# Fitting a nanobody to a DinB family protein

How does a binder cover a surface where exposed aromatic rings and prolines sit beside serines, histidines and charged side chains? Burying the greasy parts is favorable, but polar groups that lose their water need new partners. That was the problem posed by this site on a DinB family protein from Candidatus Sumerlaeia bacterium.

The target: MTREDFLHYAAGVYHGTRSVLRAVPADQLDHRPRPGMMSIGQLIRHLASATASPFKYVLENPGPAPGAGPQLPPVDFYKPYDTVQEALEHLDRDEKSLRETVMAMTEEEFQTRDVRPPWMPHAMKVWHFALDMVDHQSSHRMQLFQYLRCLGLPVNTFTLYGAG

The starting nanobody: QVQLQESGGGLEQAGDSLRLSCAASGLTLSRYSMGWFRQAPGKEREFVAYINRKGDDTYYTNSVKGRFTISRDNAKNTVYLQMNSLKPEDTAVYYCARLFVDEDTGGGGFVDYWGQGTQVTVSS

Backbone model:
Amino acid sequence: MTREDFLHYAAGVYHGTRSVLRAVPADQLDHRPRPGMMSIGQLIRHLASATASPFKYVLENPGPAPGAGPQLPPVDFYKPYDTVQEALEHLDRDEKSLRETVMAMTEEEFQTRDVRPPWMPHAMKVWHFALDMVDHQSSHRMQLFQYLRCLGLPVNTFTLYGAG
Amino acid sequence: QVQLQESGGGLEQAGDSLRLSCAASGLTLSRYSMGWFRQAPGKEREFVAYINRKGDDTYYTNSVKGRFTISRDNAKNTVYLQMNSLKPEDTAVYYCARLFVDEDTGGGGFVDYWGQGTQVTVSS
């Protein structure tokens, strides 16, 4: 997978994420489906910044030992956004940062460099790690989409992929 | 290589105060967000407190708000946890941790290095 092929794929995921974010009602950011789950405000903050930012961090800070015990803080640690517009603006910066980070390495580095994220038991190639980070965004996009469906909003597959 | 070493634990009575320290070697703490976690016997490790790189944004779990204060001295490459009004339920092994949190976006939120732990015991 070349750097440009990856970024083309990633752009499709970011497009779908924007579509789902735009469907979030401005007055529902405090909503959470159950106690102990993220609120919509917390989820959209996490979604808008959970791809490029940790990808760049891991590339710049290689070699932590695998974690022993919890890797994630509890849900009440996650700060919410106050508006959907904040999430959209940060997602745009996240996508720009992803492109800059990927294009700053050569094709050889992207294809062959090993990295081990602290939550993974094994090293992987940077291209594989990049795909995993975009897959992580897709998972949270689906999570947000389901929150909206549980609220009874008229969202569907076209909303999920930005195809409408 | 990278090591985080906690110190200052001990046996205290309820209502007492205690200050924990976390010294780092092999890394410059000013580049990272830091946190404290704790693990009581038979329980899962839980979050206690977080401080950003500059020290101007902090966050606490509800059970310690108003009693505990996280701080940092980047010149000494050290993070602190001031624990006031100690309760028996504060009894745990306390761990310093290096966290990733993107301070511009608020994203991330994972631990990539743990300290060795220091025991705090609070008797009634």

The structures, and every verdict on whether a mutation helped, hurt or left binding alone, came from computation rather than measurement. Residues are numbered sequentially along each chain, without an antibody scheme.

In the starting model, the binder's CDR3 gathered R98, F100, F110 and D112 around target Y57, on a helix. Binder F47, Y50, Y59 and V101 surrounded a second target ring, F77. Each new design was made from the best design so far.

## CDR3 and the surfaces around target Y57 and F77

We begin with R98W and D104A in CDR3, a design predicted to bind worse than the start. The arginine had hydrogen-bonded to target Y57, which the tryptophan only grazed, while position 104 gave up a marginal contact with target H90. The nanobody also shifted, and its Y59 let go of target D76. Those lost polar contacts may explain the decline.

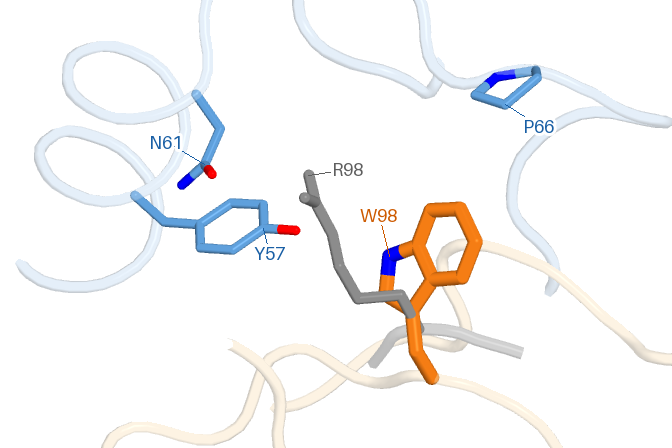
R98W near target Y57 and N61, with the old side chain in gray, the new one in orange and the target in blue. Here and below, any dashes link polar atoms that lie close in one sampled model; only those that persist from model to model count as bonds in the text.

F110G with Y113R, also in CDR3, was expected to be a weaker binder. F110 had nestled among target P54, Y57, P118 and W119, a hydrophobic patch that glycine had no side chain to fill. R113 lay against target A65, where the tyrosine had met P64, and the pose moved. Emptying the patch was a likely cost, though neither mutation was tested alone.

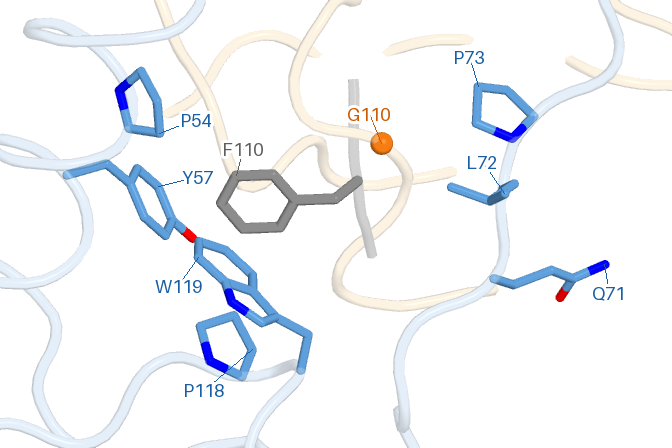
F110G among target P54, Y57, P118 and W119.

In the middle of CDR3, T105I and G107Q were predicted to make binding worse. The backbone at 105 kept its hydrogen bond to target R45 but lost the one to Y81. Q107 traded the glycine's backbone bond to target S49 for bonds to H46 and the K79 backbone. Perhaps the new contacts did not repay the cost of fitting in larger side chains.

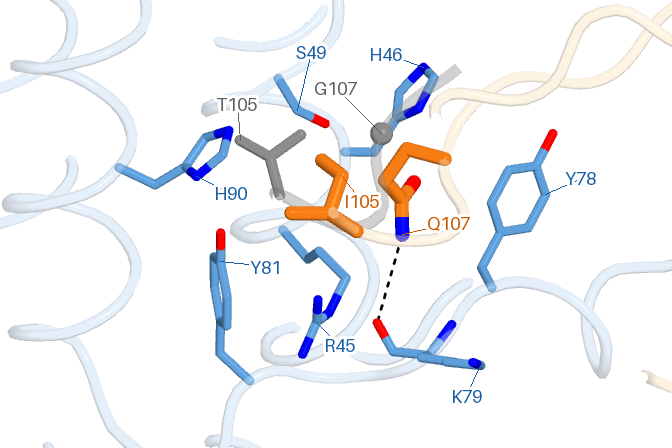
T105I and G107Q beside target R45, H46, S49 and K79.

The CDR3 pair V101Q and F110L was predicted to bind about as well as the start. Glutamine leaned on target F77, as valine had, and leucine kept target W119 while exchanging the rest of the patch for P70. In the shifted pose, binder R31 replaced Y32 as the partner of target N61, and binder D57 lost its salt bridge to target K79. Gains and losses may have cancelled, and the start was retained.

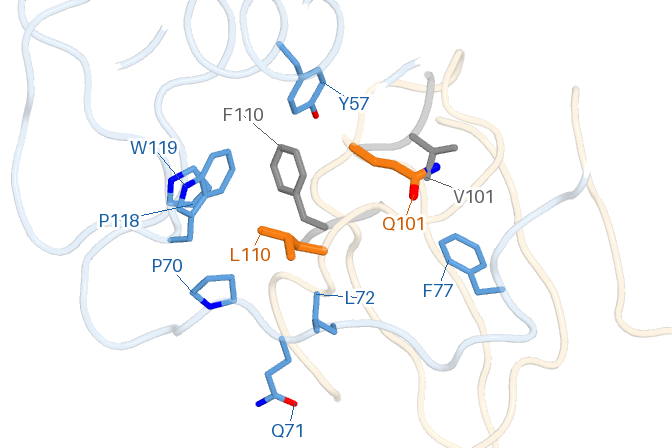
F110L and V101Q with target Y57, P70, F77 and W119.

Next came R31Y in CDR1 and G109D in CDR3, giving an expected weaker binder. Position 31 had no lasting contact either way. G109 had skimmed the target loop around P73 and F77, whereas aspartate hydrogen-bonded to target H46 and H136. Meanwhile binder Y32, F47 and Y50 lost contacts, so accommodating the carboxylate may have disturbed the wider fit.

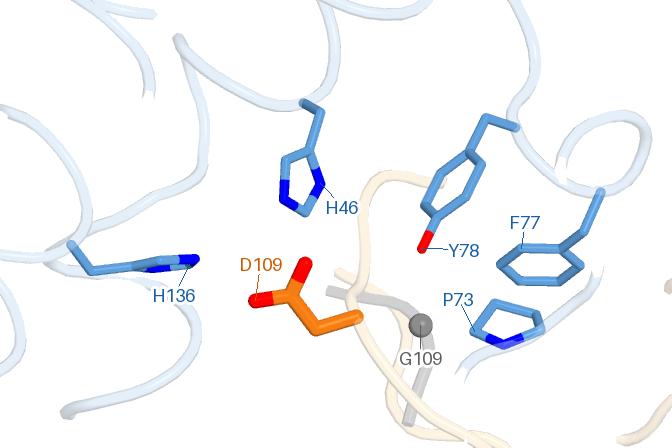
G109D near target H46, F77 and H136.

With Y59K in CDR2 and F110Y in CDR3, the nanobody was predicted to bind far worse. Y59 had rested on target D76 and F77, and F110 had occupied the patch beside target Y57, so both aromatic clusters were altered at once. The complex could not be modelled reliably, leaving no new contacts to interpret.

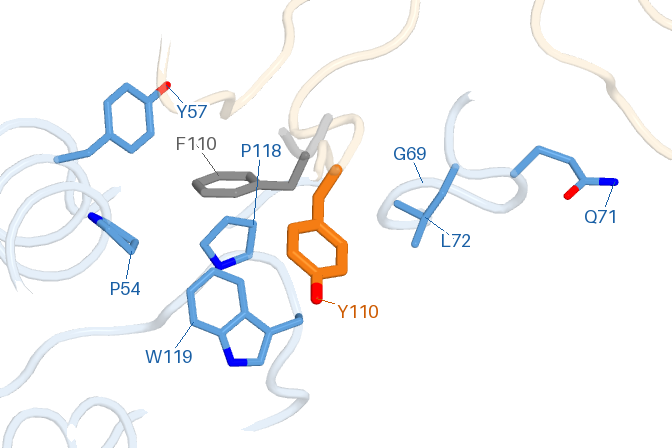
F110Y with target P54, Y57, P118 and W119.

G107N and V111H, both in CDR3, made what was expected to be a much weaker binder. The G107 backbone had bonded to target S49, and V111 had only brushed target P70, Q71 and P118. Again no trustworthy placement emerged. Both designs that replaced G107 fared poorly, hinting that the loop favored glycine there, although each carried a second mutation.

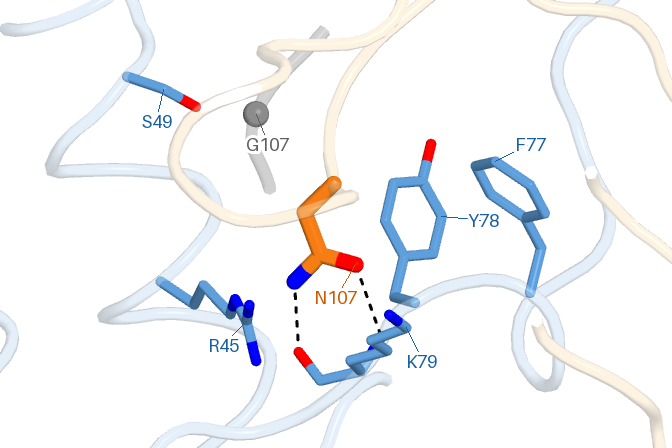
G107N near target R45, S49 and K79.

One step along the loop from 107, G108P alone left predicted binding essentially unchanged. Glycine had lightly touched target H46 and S49, and proline settled against H46. The loop apparently tolerated a rigid residue here without profiting from it, so the start remained the best design so far.

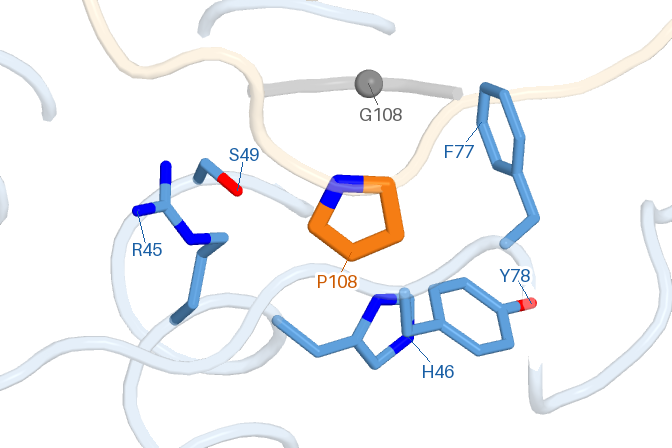
G108P beside target H46 and S49, with the old binder laid onto the new pose.

## The target's Q71–K79 stretch and the helix at S53

G106R and G109F replaced two CDR3 glycines, and this design was predicted to bind better. Neither glycine had made more than glancing contact. R106 now lay along target F77 and K79 and hydrogen-bonded to the F77 backbone, despite the lysine's like charge, while F109 covered target Q71, P73 and F77. Fuller burial of F77 plausibly helped, though the credit could not be divided. Both mutations were carried forward.

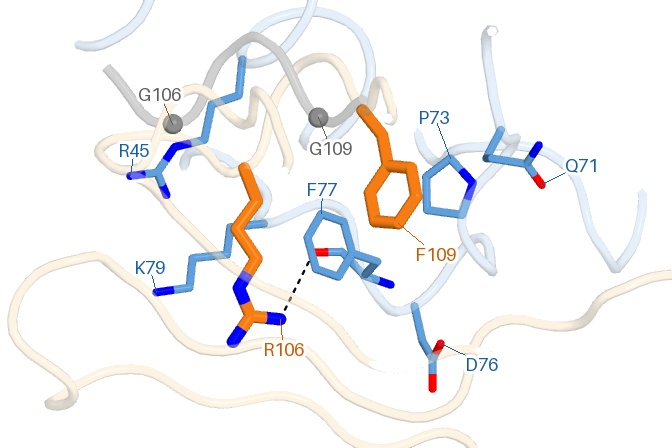
G109F and G106R with target Q71, P73, F77 and K79.

On that background, F100W in CDR3 was expected to give a stronger binder. Tryptophan preserved the phenylalanine's contacts with target S53, P54 and Y57 and added a hydrogen bond to S53. An indole offers a broad nonpolar face and an NH donor, which seemed to suit a serine at the rim of a greasy patch. This mutation came alone, so it earned the credit, and it joined the best design so far.

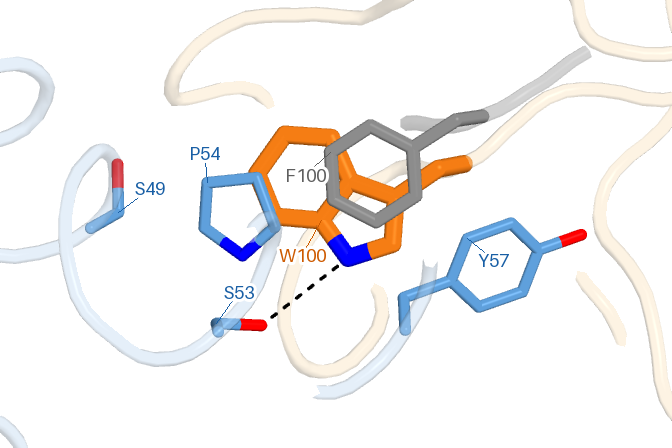
F100W against target S53, P54 and Y57.

Putting tyrosine at two CDR3 positions, W100Y and F110Y, produced a design predicted to bind far worse. Y100 still bonded to target S53 and touched P54 and Y57. Y110, however, retained only target W119, abandoning P54, Y57, V58 and P118. Both designs containing F110Y fell sharply, suggesting, without isolating it, that a hydroxyl fitted this patch badly.

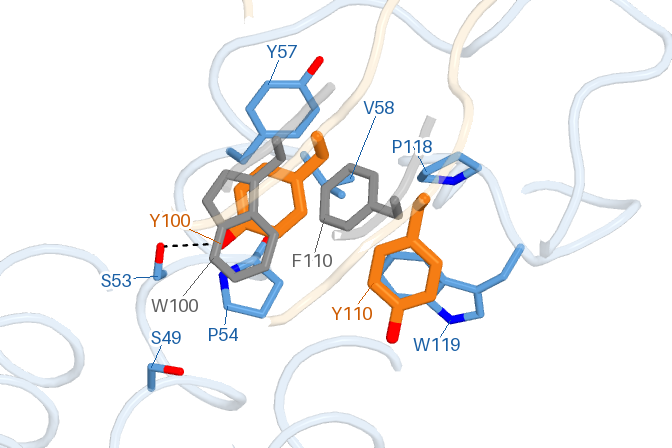
F110Y and W100Y with target S53, P54, Y57 and W119.

Leucines at Y59L in CDR2 and F109L in CDR3 gave an expected much weaker binder. L59 stayed on target D76 and F77 but lost the tyrosine's hydrogen bond to D76 and its reach to P74. L109 kept most of the phenylalanine's contacts and gained a backbone bond to target Q71. Farther off, binder Y32 lost target Y57 and N61. The local losses cast more suspicion on Y59L, though that was only an inference.

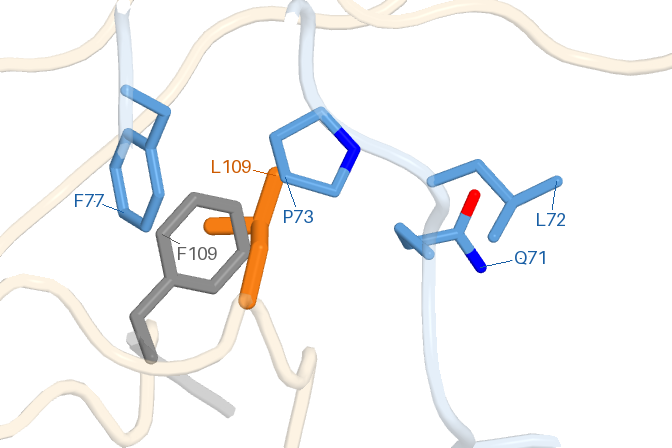
F109L beside target Q71, L72, P73 and F77.

The design with Y50E in CDR2 and E103Q in CDR3 was predicted to bind worse. Position 50 exchanged its ring contact with target F77 for a salt bridge to K79. Neutralizing E103 removed a salt bridge to target R93, and the pose shifted. One new ion pair apparently could not make up for losing another along with an aromatic contact.

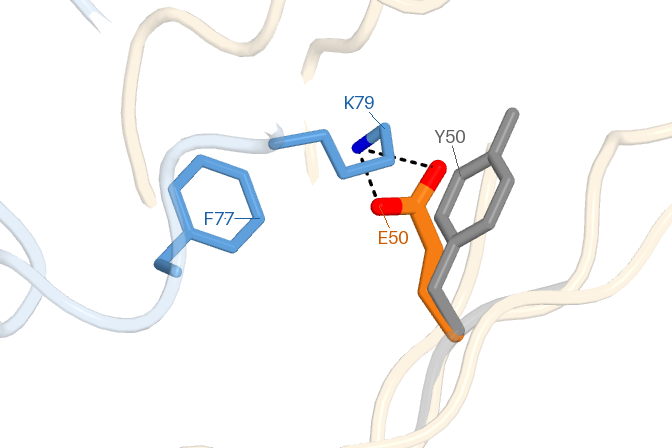
Y50E near target F77 and K79, with the old binder laid onto the new pose.

R106K and F109R in CDR3 were expected to make a far weaker binder. Lysine still lay along target F77 and K79, but lost the hydrogen bonds to their backbones and sat close to K79's positive charge. R109 bonded to target Y78 while giving up Q71 and L72. Missing bonds and extra charge on a largely nonpolar surface could both have contributed.

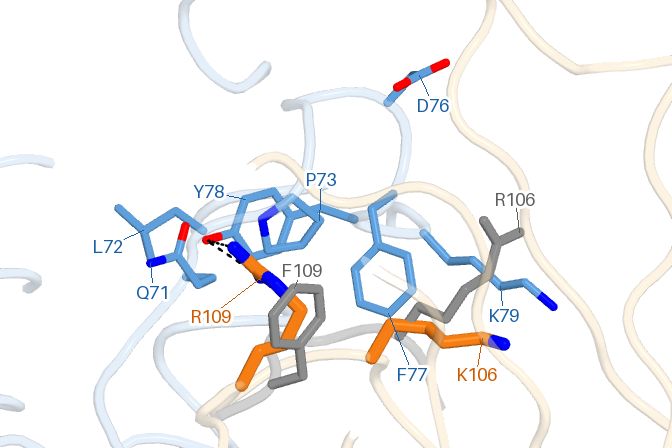
F109R and R106K with target P73, F77, Y78 and K79.

Then came S33A in CDR1 and F109A in CDR3, a design predicted to bind better. Position 33 made no persistent target contact before or after. A109 kept target F77 but relinquished Q71, L72 and P73. The contacts did not explain the gain, although a large ring at 109 was evidently dispensable here. Both alanines entered the best design so far.

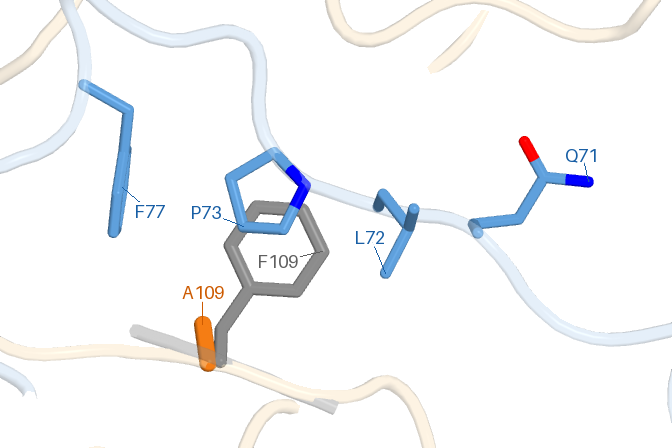
F109A beside target Q71, L72, P73 and F77.

## The base of CDR3

R98W paired with Y113T, at the two ends of CDR3, was expected to be a weaker binder. This time tryptophan maintained a hydrogen bond to target Y57. Threonine scarcely reached target P64, where the tyrosine had rested, and binder D112 slipped off target P118. Thinner coverage of these prolines may have mattered, but so may the loss of arginine. Neither mutation was kept.

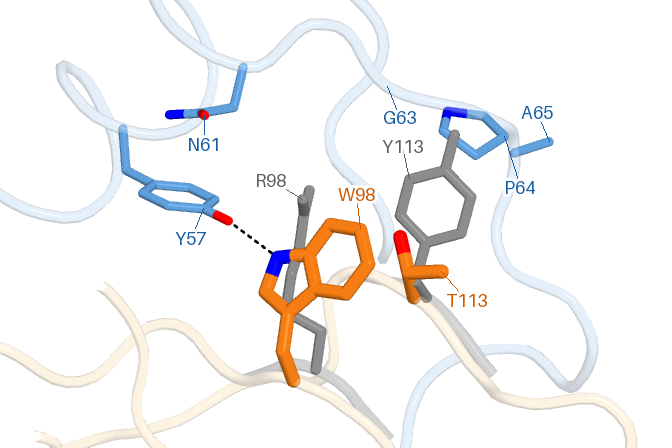
R98W and Y113T near target Y57, N61 and P64.

## The whole interface

The best design overall carried S33A, F100W, G106R and G109A relative to the start. It was predicted to bind far better than the start, with a confidently modelled interface.

Its sequence: QVQLQESGGGLEQAGDSLRLSCAASGLTLSRYAMGWFRQAPGKEREFVAYINRKGDDTYYTNSVKGRFTISRDNAKNTVYLQMNSLKPEDTAVYYCARLWVDEDTRGGAFVDYWGQGTQVTVSS

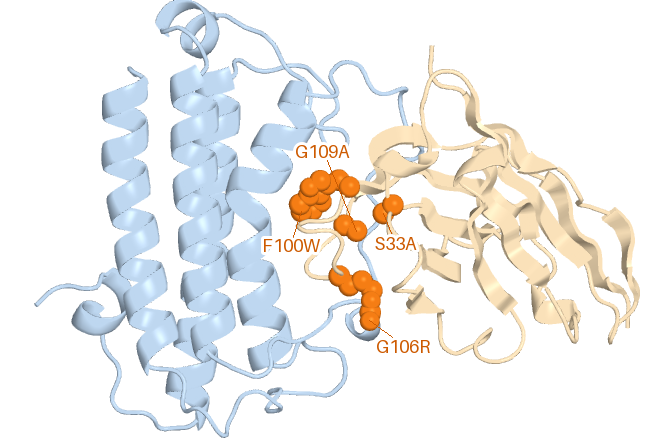
The final complex, with the target in pale blue, the binder in pale orange and the side chains that differ from the start as orange spheres.

So what did this target want from a binder? Around target Y57, the predictions favored tryptophan at binder position 100, combining nonpolar contact with a bond to target S53. At binder 110 they favored a hydrophobic side chain: phenylalanine served, and leucine was tolerated in one pairing. Binder R98 and Y113 were best left in place.

Around target F77, they favored tyrosines at binder 50 and 59, and an arginine at 106 able to reach the target backbone. Alanine sufficed at 109, alongside A33. The favored binder also kept glycine at 107 and glutamate at 103, opposite target R93.

They argued against glycine or tyrosine at binder 110, charge at 109, larger residues at 107, lysine at 106 and removing the CDR2 tyrosine rings, though all these warnings came from paired mutations. Across the site, a new hydrogen bond seemed to pay when the surrounding nonpolar contacts survived.